# Side-chain changes in a nanobody against a cupin type-2 domain-containing protein

The target was a cupin type-2 domain-containing protein, with this sequence: MESKAKETQTRPREIVRVLYDYELKSAPGKSIIALELEYPPNGFTPPHRHGGATVMALVTEGHILSGMNGNPPKVYEVGESFIEQPGCHHTVGETNSQHKRAKAIAVFFVDTEVVRQGYEGLTILDKGW

The starting nanobody, numbered sequentially along its chain, was: EVQLVESGGGLVQPGGSLRLSCAASGFTFSSYLMGWFRQAPGQEREFVAWITPGGSRTYYSDSAKGRFTISRDNAKNTVYLQMNSLKPEDTGVYFCAKITFTLPPIRWYHSWGQGTQVTVSS

A model of the two together, with the target as the first chain:
């Protein structure tokens, strides 16, 4: 069993690439943004919200510890998914391994105006991060 | 190993045009957001433009909008920057980038080329 590095000082952030960015014709004013998130060993995302977006996350490699809205976090395995409804507070998001990375696809259903000029509006970290 | 090789820079008069190219190898080019950044001496690198993996969306800095066009040819593993109506303020080294980042607030994790010099002077 690998020991974890000290969380606040050495933990790497997730690495994101854009898979898709489409304005929905069937729902004018809405966009789908699909991201691949890679968590390096000991990687994490700080506590955050996604504003008014709905986000579905699907684990594609490894396992991810995820917790929302003050509920106890849960480990998600490959093929498992979770959903963040608008206003959701994603309090825990991390790989649970010092040796192995994890990956997920996160699909955002979001107002097009939020992403018209880029992706800065997709995540709002808690104060102190 | 990721390699990005920029070309097409040069000396041009104000109002002129240049087309930059970036040949990519060592990764699955069609799966990545690609971009152009530039750097004047003594300045930080600044964003110019990026383009999504399939080419469906492009994004431009305020200084580039309306004058520059980013495009890509995934069959040739090449990204381009067409620069029109060039101004002296556009002078700098232009870098091609394979783009990854954190969730916002965005921190960029780019792989860079060596750059190509663009000089706009009367």
């Amino acid at each position: 069993m690998e020991s974890k590095a000290k969380e606040t000082q050495t933990r790497p952030r997730e690495i994101v690439r854009v898979l898709y960015d489409y304005e929905l014709k069937s729902a004018p004013g809405k966009s789908i943004i699909a991201l691949e998130l890679e968590y390096p060993p000991n990687g994490f995302t700080p506590p955050h919200r996604h504003g008014g977006a709905t986000v579905m996350a699907l684990v594609t490699e490894g396992h991810i510890l995820s917790g929302m809205n003050g509920n106890p976090p849960k480990v998600y395995e490959v093929g498992e998914s979770f959903i963040e409804q608008p206003g959701c507070h994603h309090t825990v998001g991390e790989t649970n391994s010092q040796h192995k990375r994890a990956k997920a696809i996160a699909v955002f259903f979001v107002d097009t105006e939020v992403v018209r000029q880029g992706y800065e509006g997709l995540t709002i970290l808690d104060k102190g991060w | 190993e990721v390699q990005l090789v920029e070309s097409g820079g040069g000396l041009v008069q104000p109002g002129g045009s240049l087309r930059l190219s970036c040949a990519a190898s060592g990764f699955t080019f069609s799966s990545y957001l690609m971009g152009w950044f530039r750097q004047a001496p003594g300045q930080e690198r600044e964003f110019v433009a990026w383009i999504t993996p399939g080419g469906s969306r492009t994004y431009y800095s305020d200084s580039a909008k309306g004058r520059f066009t980013i495009s890509r040819d995934n069959a040739k593993n090449t990204v381009y920057l067409q620069m029109n109506s060039l101004k002296p303020e556009d002078t700098g080294v232009y870098f091609c980038a394979k783009i990854t980042f954190t969730l916002p607030p965005i921190r960029w994790y780019h792989s860079w080329g060596q750059g190509t010099q663009v000089t706009v002077s009367s």

Every structure and outcome here was computed by prediction, and none was measured in an experiment.

## G54Q and I106T

With G54Q and I106T, the binder was predicted to hold the target more firmly. In CDR2, G54 had made no steady contact, whereas glutamine lay against target Y20. Nearby, binder S56 gained contact with target Y22 and a hydrogen bond to the backbone of target D21. In CDR3, threonine gave up the contacts of I106 with target Y119 and E120.

The CDR2 gains may have outweighed that loss, although the changes were not tested separately. This variant became the reference, the best design so far and the base for further changes.

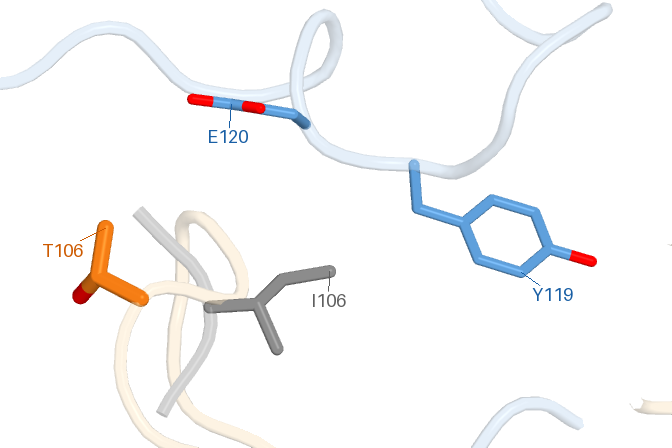
Binder change I106T, with the old side chain gray, the new one orange, and target Y119 and E120 blue. The close-ups each come from a single predicted structure, whose polar contacts are dashed; only those that persist from model to model count as bonds in the text.

## R57L, T102A and P104A

Together, R57L, T102A and P104A sharply lowered the predicted affinity. In the reference, R57 of CDR2 formed a salt bridge with target D21 and a hydrogen bond to target S31. In CDR3, T102 rested on target R13, and P104 on target E120, T123 and L125.

The variant could not be placed reliably on the target. Leucine cannot form a salt bridge and the alanines offer less surface, so any of the three could have contributed. None was kept.

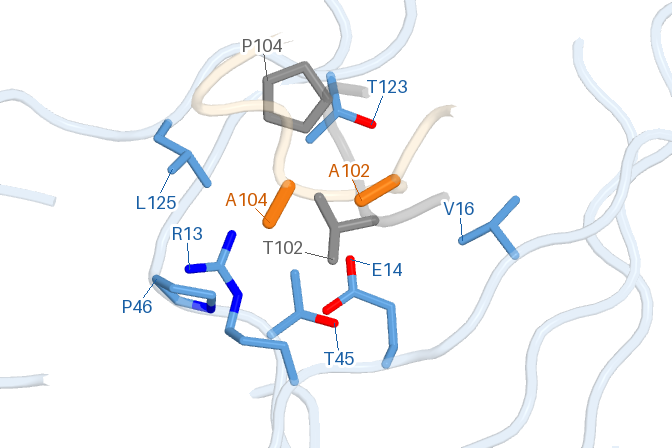
Binder changes P104A and T102A, with target residues including R13, T123 and L125.

## S56A and P104N

The binder bearing S56A and P104N was predicted to engage the target less tightly than the reference did. Alanine lacked the hydroxyl that S56 had offered to the backbone of target D21, and it lost contact with target Y22. N104 still touched target T123 and L125 and formed new hydrogen bonds, but binder P105 came away from target Y119 and E120.

The new bonds apparently did not make up for the losses across both loops, and the reference stayed.

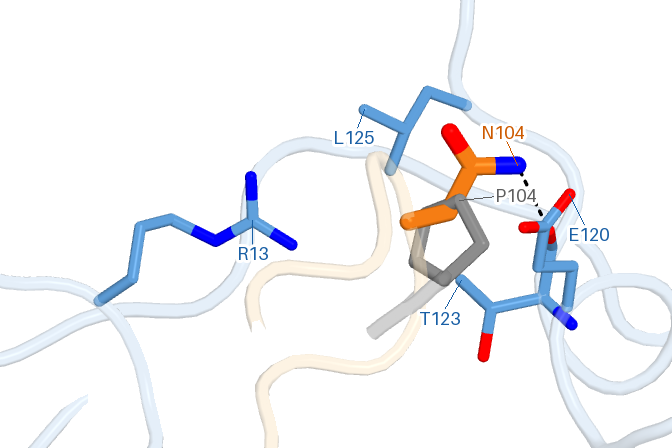
Binder change P104N, with target R13, E120, T123 and L125.

## Y59E and L103N

The modelled interaction of the variant with Y59E and L103N lost strength against the reference. Y59 in CDR2 had hydrogen-bonded to target D21 and the V115 backbone while lying against target Q117 and G118. Glutamate only grazed target R116. In CDR3, N103 kept contact with target V16 but lost leucine's reach to target L35 and L37.

Removing an aromatic ring and putting an amide in a hydrophobic patch were both plausible costs. Neither change was kept.

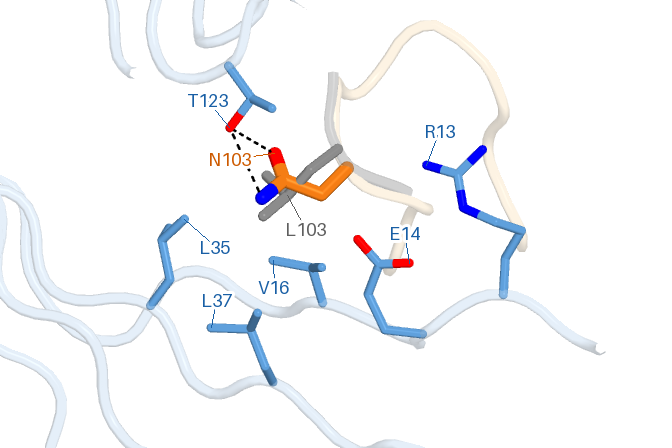
Binder change L103N, with target residues including V16, L35, L37 and T123.

## R57H, T100I and L103H

With R57H, T100I and L103H, the binder was expected to hold the target far less firmly. No trustworthy arrangement emerged, leaving only the old contacts to reason from. Histidine, shorter than arginine and mostly neutral, was probably a poor partner for target D21. At binder position 103, its polar ring may have fitted badly against target V16, L35 and L37. The effect of T100I, beside target V16 and R17, could not be separated, and all three were dropped.

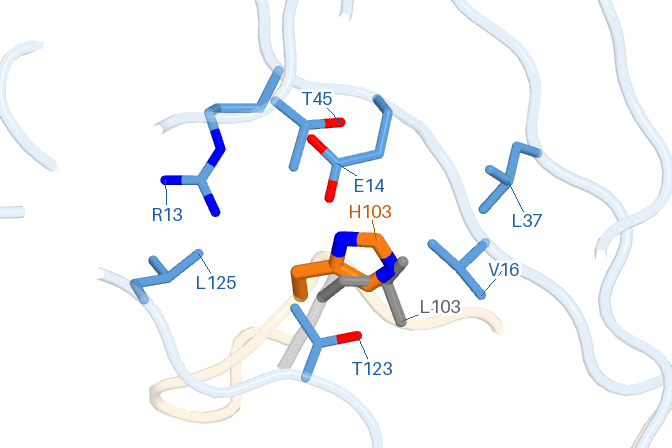
Binder change L103H, with target residues including V16, L37 and T123.

## S31D, Y32Q and R57N

The combination of S31D, Y32Q and R57N greatly lowered the computed affinity. Both CDR1 residues had met target R17, binder S31 through its backbone and Y32 by packing. Glutamine removed the aromatic surface, while N57 removed the charge that had paired with target D21. These were only possible causes, because the variant's position on the target was uncertain. The reference was retained.

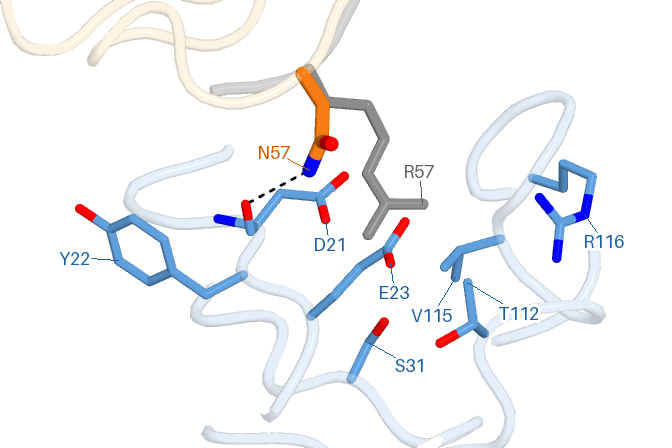
Binder change R57N, with target residues including D21, E23 and S31.

## S31A and R107K

The binder bearing S31A and R107K was predicted to engage the target about as tightly as the reference did. A31 preserved the hydrogen bond to target R17, which came from the binder's backbone and needed no serine hydroxyl. In CDR3, lysine lost the salt bridge between R107 and target E7, and elsewhere binder Y59 lost its hydrogen bonds. Those interactions therefore seemed dispensable, but the changes were not carried forward.

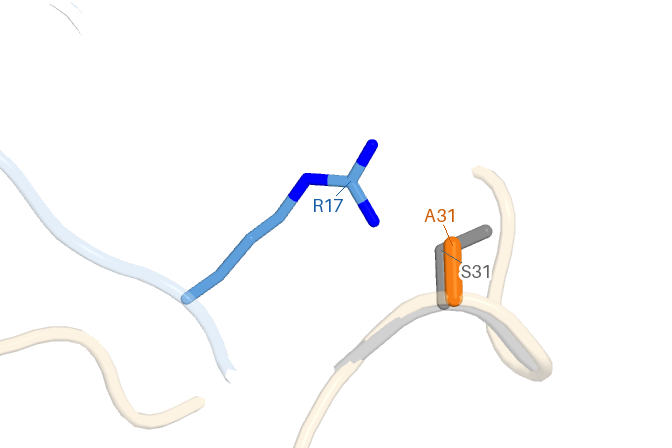
Binder change S31A, with target R17.

## T102K and L103T

With T102K and L103T, the modelled interaction lost strength against the reference. T102 had rested on target R13, whereas lysine only brushed target R13 and E14. T103 lost the contacts of leucine with target V16, L35 and L37, along with its backbone hydrogen bonds to target R13 and E14.

Threonine may have been too short and polar for this patch, though a lysine near a target arginine could also have hurt. Both changes were discarded.

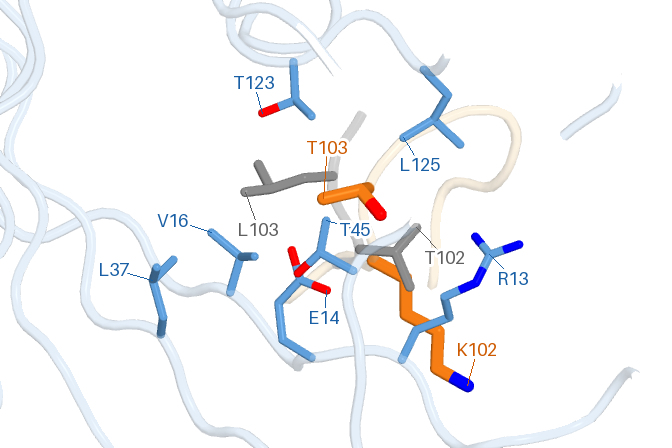
Binder changes L103T and T102K, with target residues including R13, E14 and V16.

## Y32E, Q54L and F101V

With Y32E, Q54L and F101V, the binder was predicted to hold the target much less firmly. F101 in CDR3 had paired its backbone with that of target V16 and packed against target V16, V18 and Y119. Valine was probably too small to span that surface. However, the other changes altered the partners of target R17 and Y20, and no dependable complex was available to distinguish the effects. The reference stood.

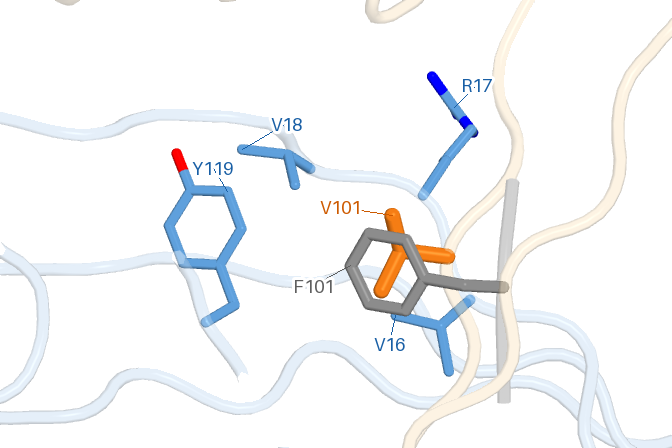
Binder change F101V, with the variant laid onto the earlier design's pose beside target V16, R17, V18 and Y119.

## T100L and R107D

T100L and R107D left the predicted affinity about the same. In CDR3, T100 had touched target V16 and R17, and leucine touched I15 and R17 on the same target strand. D107 lost the salt bridge to target E7. That even a charge reversal was tolerated again suggested a minor role for this bridge, although opposing effects could have cancelled. The variant was not adopted.

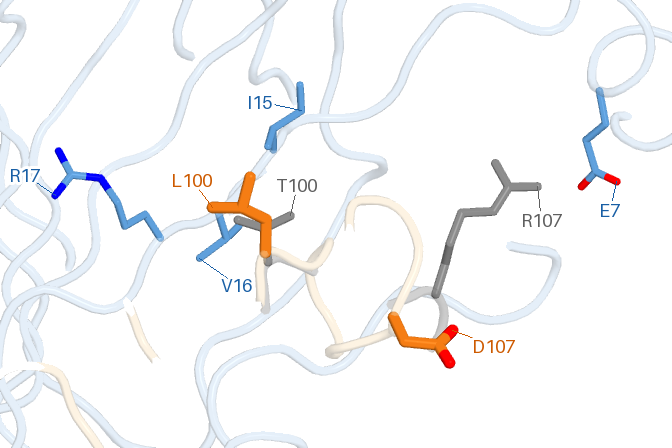
Binder changes T100L and R107D, with target E7, I15, V16 and R17.

## Q54G and P104A

The binder bearing Q54G and P104A was expected to engage the target far less tightly than the reference did. Returning to glycine removed the contact with target Y20. A104 left target E120 and T123, touched target H48 and made backbone hydrogen bonds to target R13 and E14. Meanwhile, binder T100 came off target V16 and R17.

This suggested that CDR3 had shifted, perhaps because alanine lacked both the rigidity and the bulk of proline. Either change could have been costly, and neither was kept.

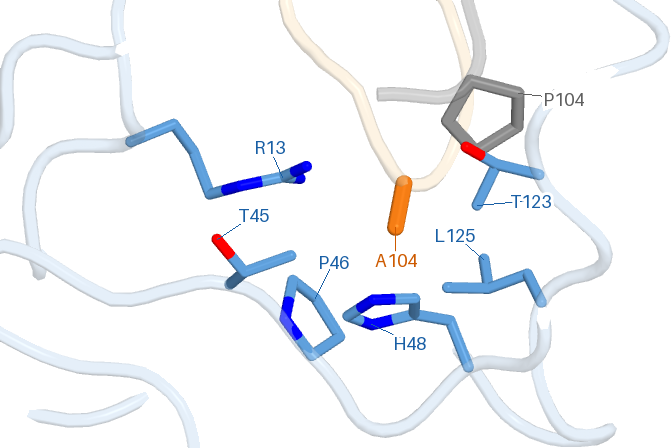
Binder change P104A, with the old binder laid onto the new pose near target R13, H48, T123 and L125.

## Q54D, R107K and H110L

The modelled interaction of the variant with Q54D, R107K and H110L gained strength over the reference. D54 exchanged packing against target Y20 for a hydrogen bond to target Y22, a role suited to a carboxylate. In CDR3, K107 lost the bridge to target E7, and L110 lost histidine's faint contact with target E2. Binder S56 also let go of target D21 and Y22.

These contacts, mostly losses, did not explain the improvement. All three changes entered the new reference.

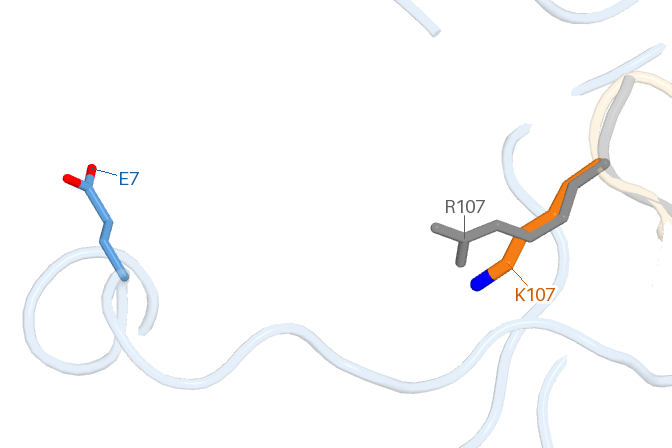
Binder change R107K, with target E7.

## D54R and T100L

With D54R and T100L, the binder was predicted to hold the target more firmly. R54 gave up the bond to target Y22 and lay against target Y20, as arginine often does with aromatic rings. Binder W50 gained contact with target G118, binder P53 met target L19, and binder S56 regained its bond to the target D21 backbone. Like threonine, L100 touched target I15, V16 and R17, but offered more nonpolar surface.

T100L had brought no gain alongside R107D, which hinted at a contribution from CDR2 without isolating it. This variant became the reference.

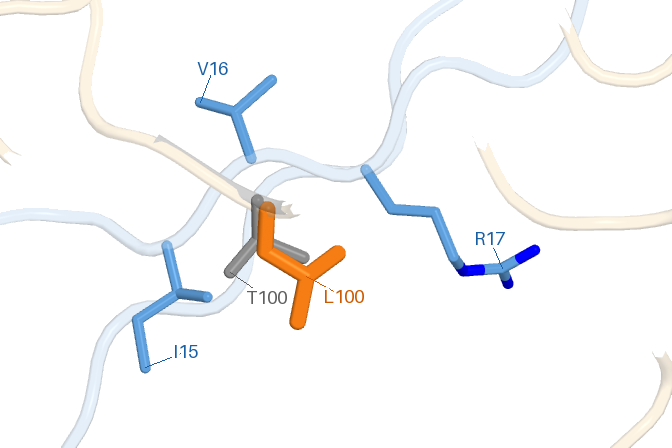
Binder change T100L, with target I15, V16 and R17.

## S31Q and R54F

S31Q and R54F kept the computed affinity roughly unchanged. Q31 retained the backbone hydrogen bond to target R17, as alanine had. F54 replaced arginine against target Y20, suggesting that this contact needed a broad surface more than a positive charge. The reference remained in place.

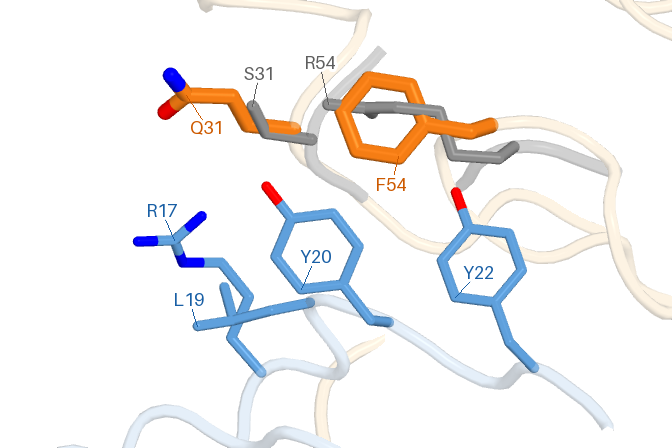
Binder changes R54F and S31Q, with target R17, L19, Y20 and Y22.

## P104N and P105N

The binder bearing P104N and P105N was predicted to engage the target about as tightly as the reference did. N104 kept proline's contacts with target T123 and L125, lost target E120 and hydrogen-bonded to target R13. N105 lost target Y119 but bonded to the backbone of target E120.

Polar contacts may have compensated for lost packing, so neither CDR3 proline appeared strictly necessary. The changes were not carried forward.

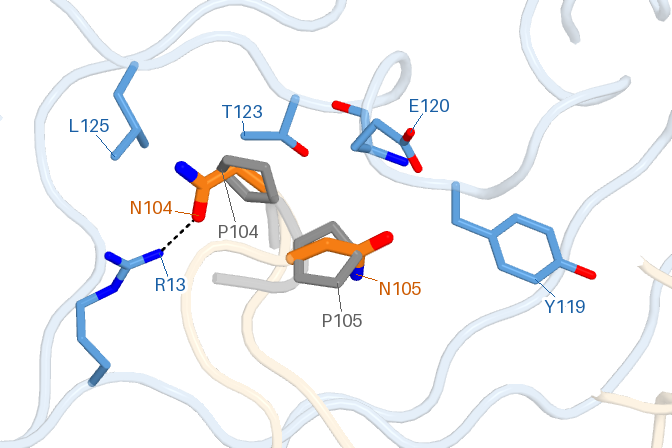
Binder changes P104N and P105N, with target R13, Y119, E120, T123 and L125.

## P53S and R57A

With P53S and R57A, the modelled interaction weakened against the reference. In CDR2, S53 traded proline's packing against target V18 and L19 for a hydrogen bond to the target L19 backbone. A57 still touched target D21 but lost the salt bridges to target D21 and E23 and the contact with target V115.

Leaving that acidic patch without its partner fitted the other R57 variants, although P53S may have shared the cost. Both changes were dropped.

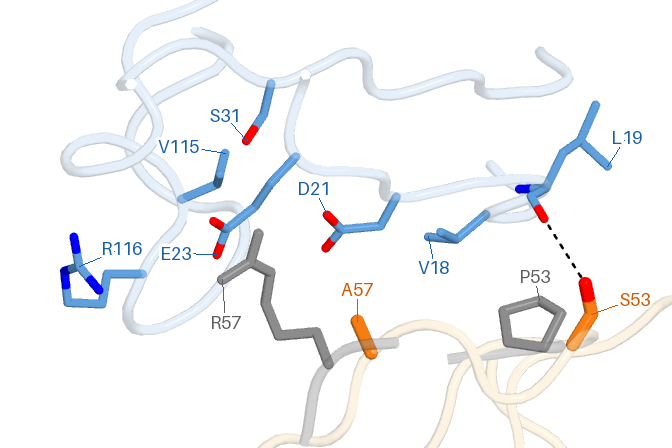
Binder changes R57A and P53S, with target residues including V18, L19, D21 and E23.

## R54L and F101Y

With R54L and F101Y, the binder was expected to hold the target less firmly. L54 stayed against target Y20. Y101 kept the backbone pairing with target V16 and the packing against target V16 and V18, but lost target Y119. Binder W50, R57 and L100 also lost contacts.

The added hydroxyl may have fitted poorly in this largely nonpolar site, though an effect of R54L could not be excluded. The reference was kept.

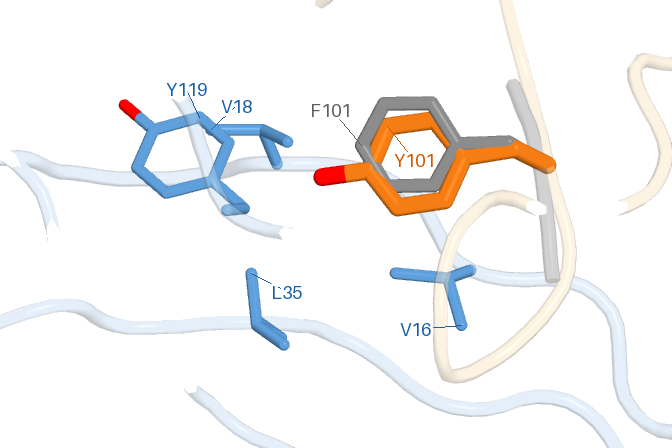
Binder change F101Y, with target V16, V18, L35 and Y119.

## The resulting design

The best design was the variant made with D54R and T100L, which differed from the start by G54R, T100L, I106T, R107K and H110L. It was predicted to bind far more strongly than the starting nanobody, with moderate confidence in the modelled interface.

Its sequence was: EVQLVESGGGLVQPGGSLRLSCAASGFTFSSYLMGWFRQAPGQEREFVAWITPRGSRTYYSDSAKGRFTISRDNAKNTVYLQMNSLKPEDTGVYFCAKILFTLPPTKWYLSWGQGTQVTVSS

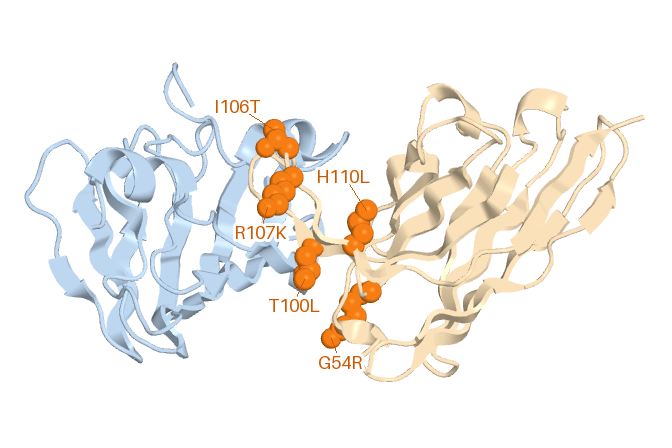
The whole final complex, with the target pale blue, the binder pale orange, and side chains that differ from the start as orange spheres.

## What this target wanted from a binder

The predictions favored a binder that covered the target strand from I15 to E23 and the helical region around target Y119. Because changes always came in groups, each preference was an inference.

In CDR3, they favored phenylalanine at 101 against target V16, V18 and Y119, and leucine at 103 against target V16 and L35, both also anchored by backbone hydrogen bonds. Leucine suited position 100. Prolines served at 104 and 105, where a pair of asparagines did about as well.

In CDR2, they favored arginine at 57, facing target D21 and E23, with binder P53, S56 and Y59 retained. Position 54 accepted varied side chains that reached target Y20 or Y22, with arginine in the best design and phenylalanine comparable. Binder positions 31 and 107 were tolerant, and 106, 107 and 110 needed no steady target contact.

The changes to avoid, on these predictions, were removing the charge at binder position 57, putting polar residues at 103, shrinking or hydroxylating F101, placing alanine at 104, and replacing the ring of Y32 beside target R17.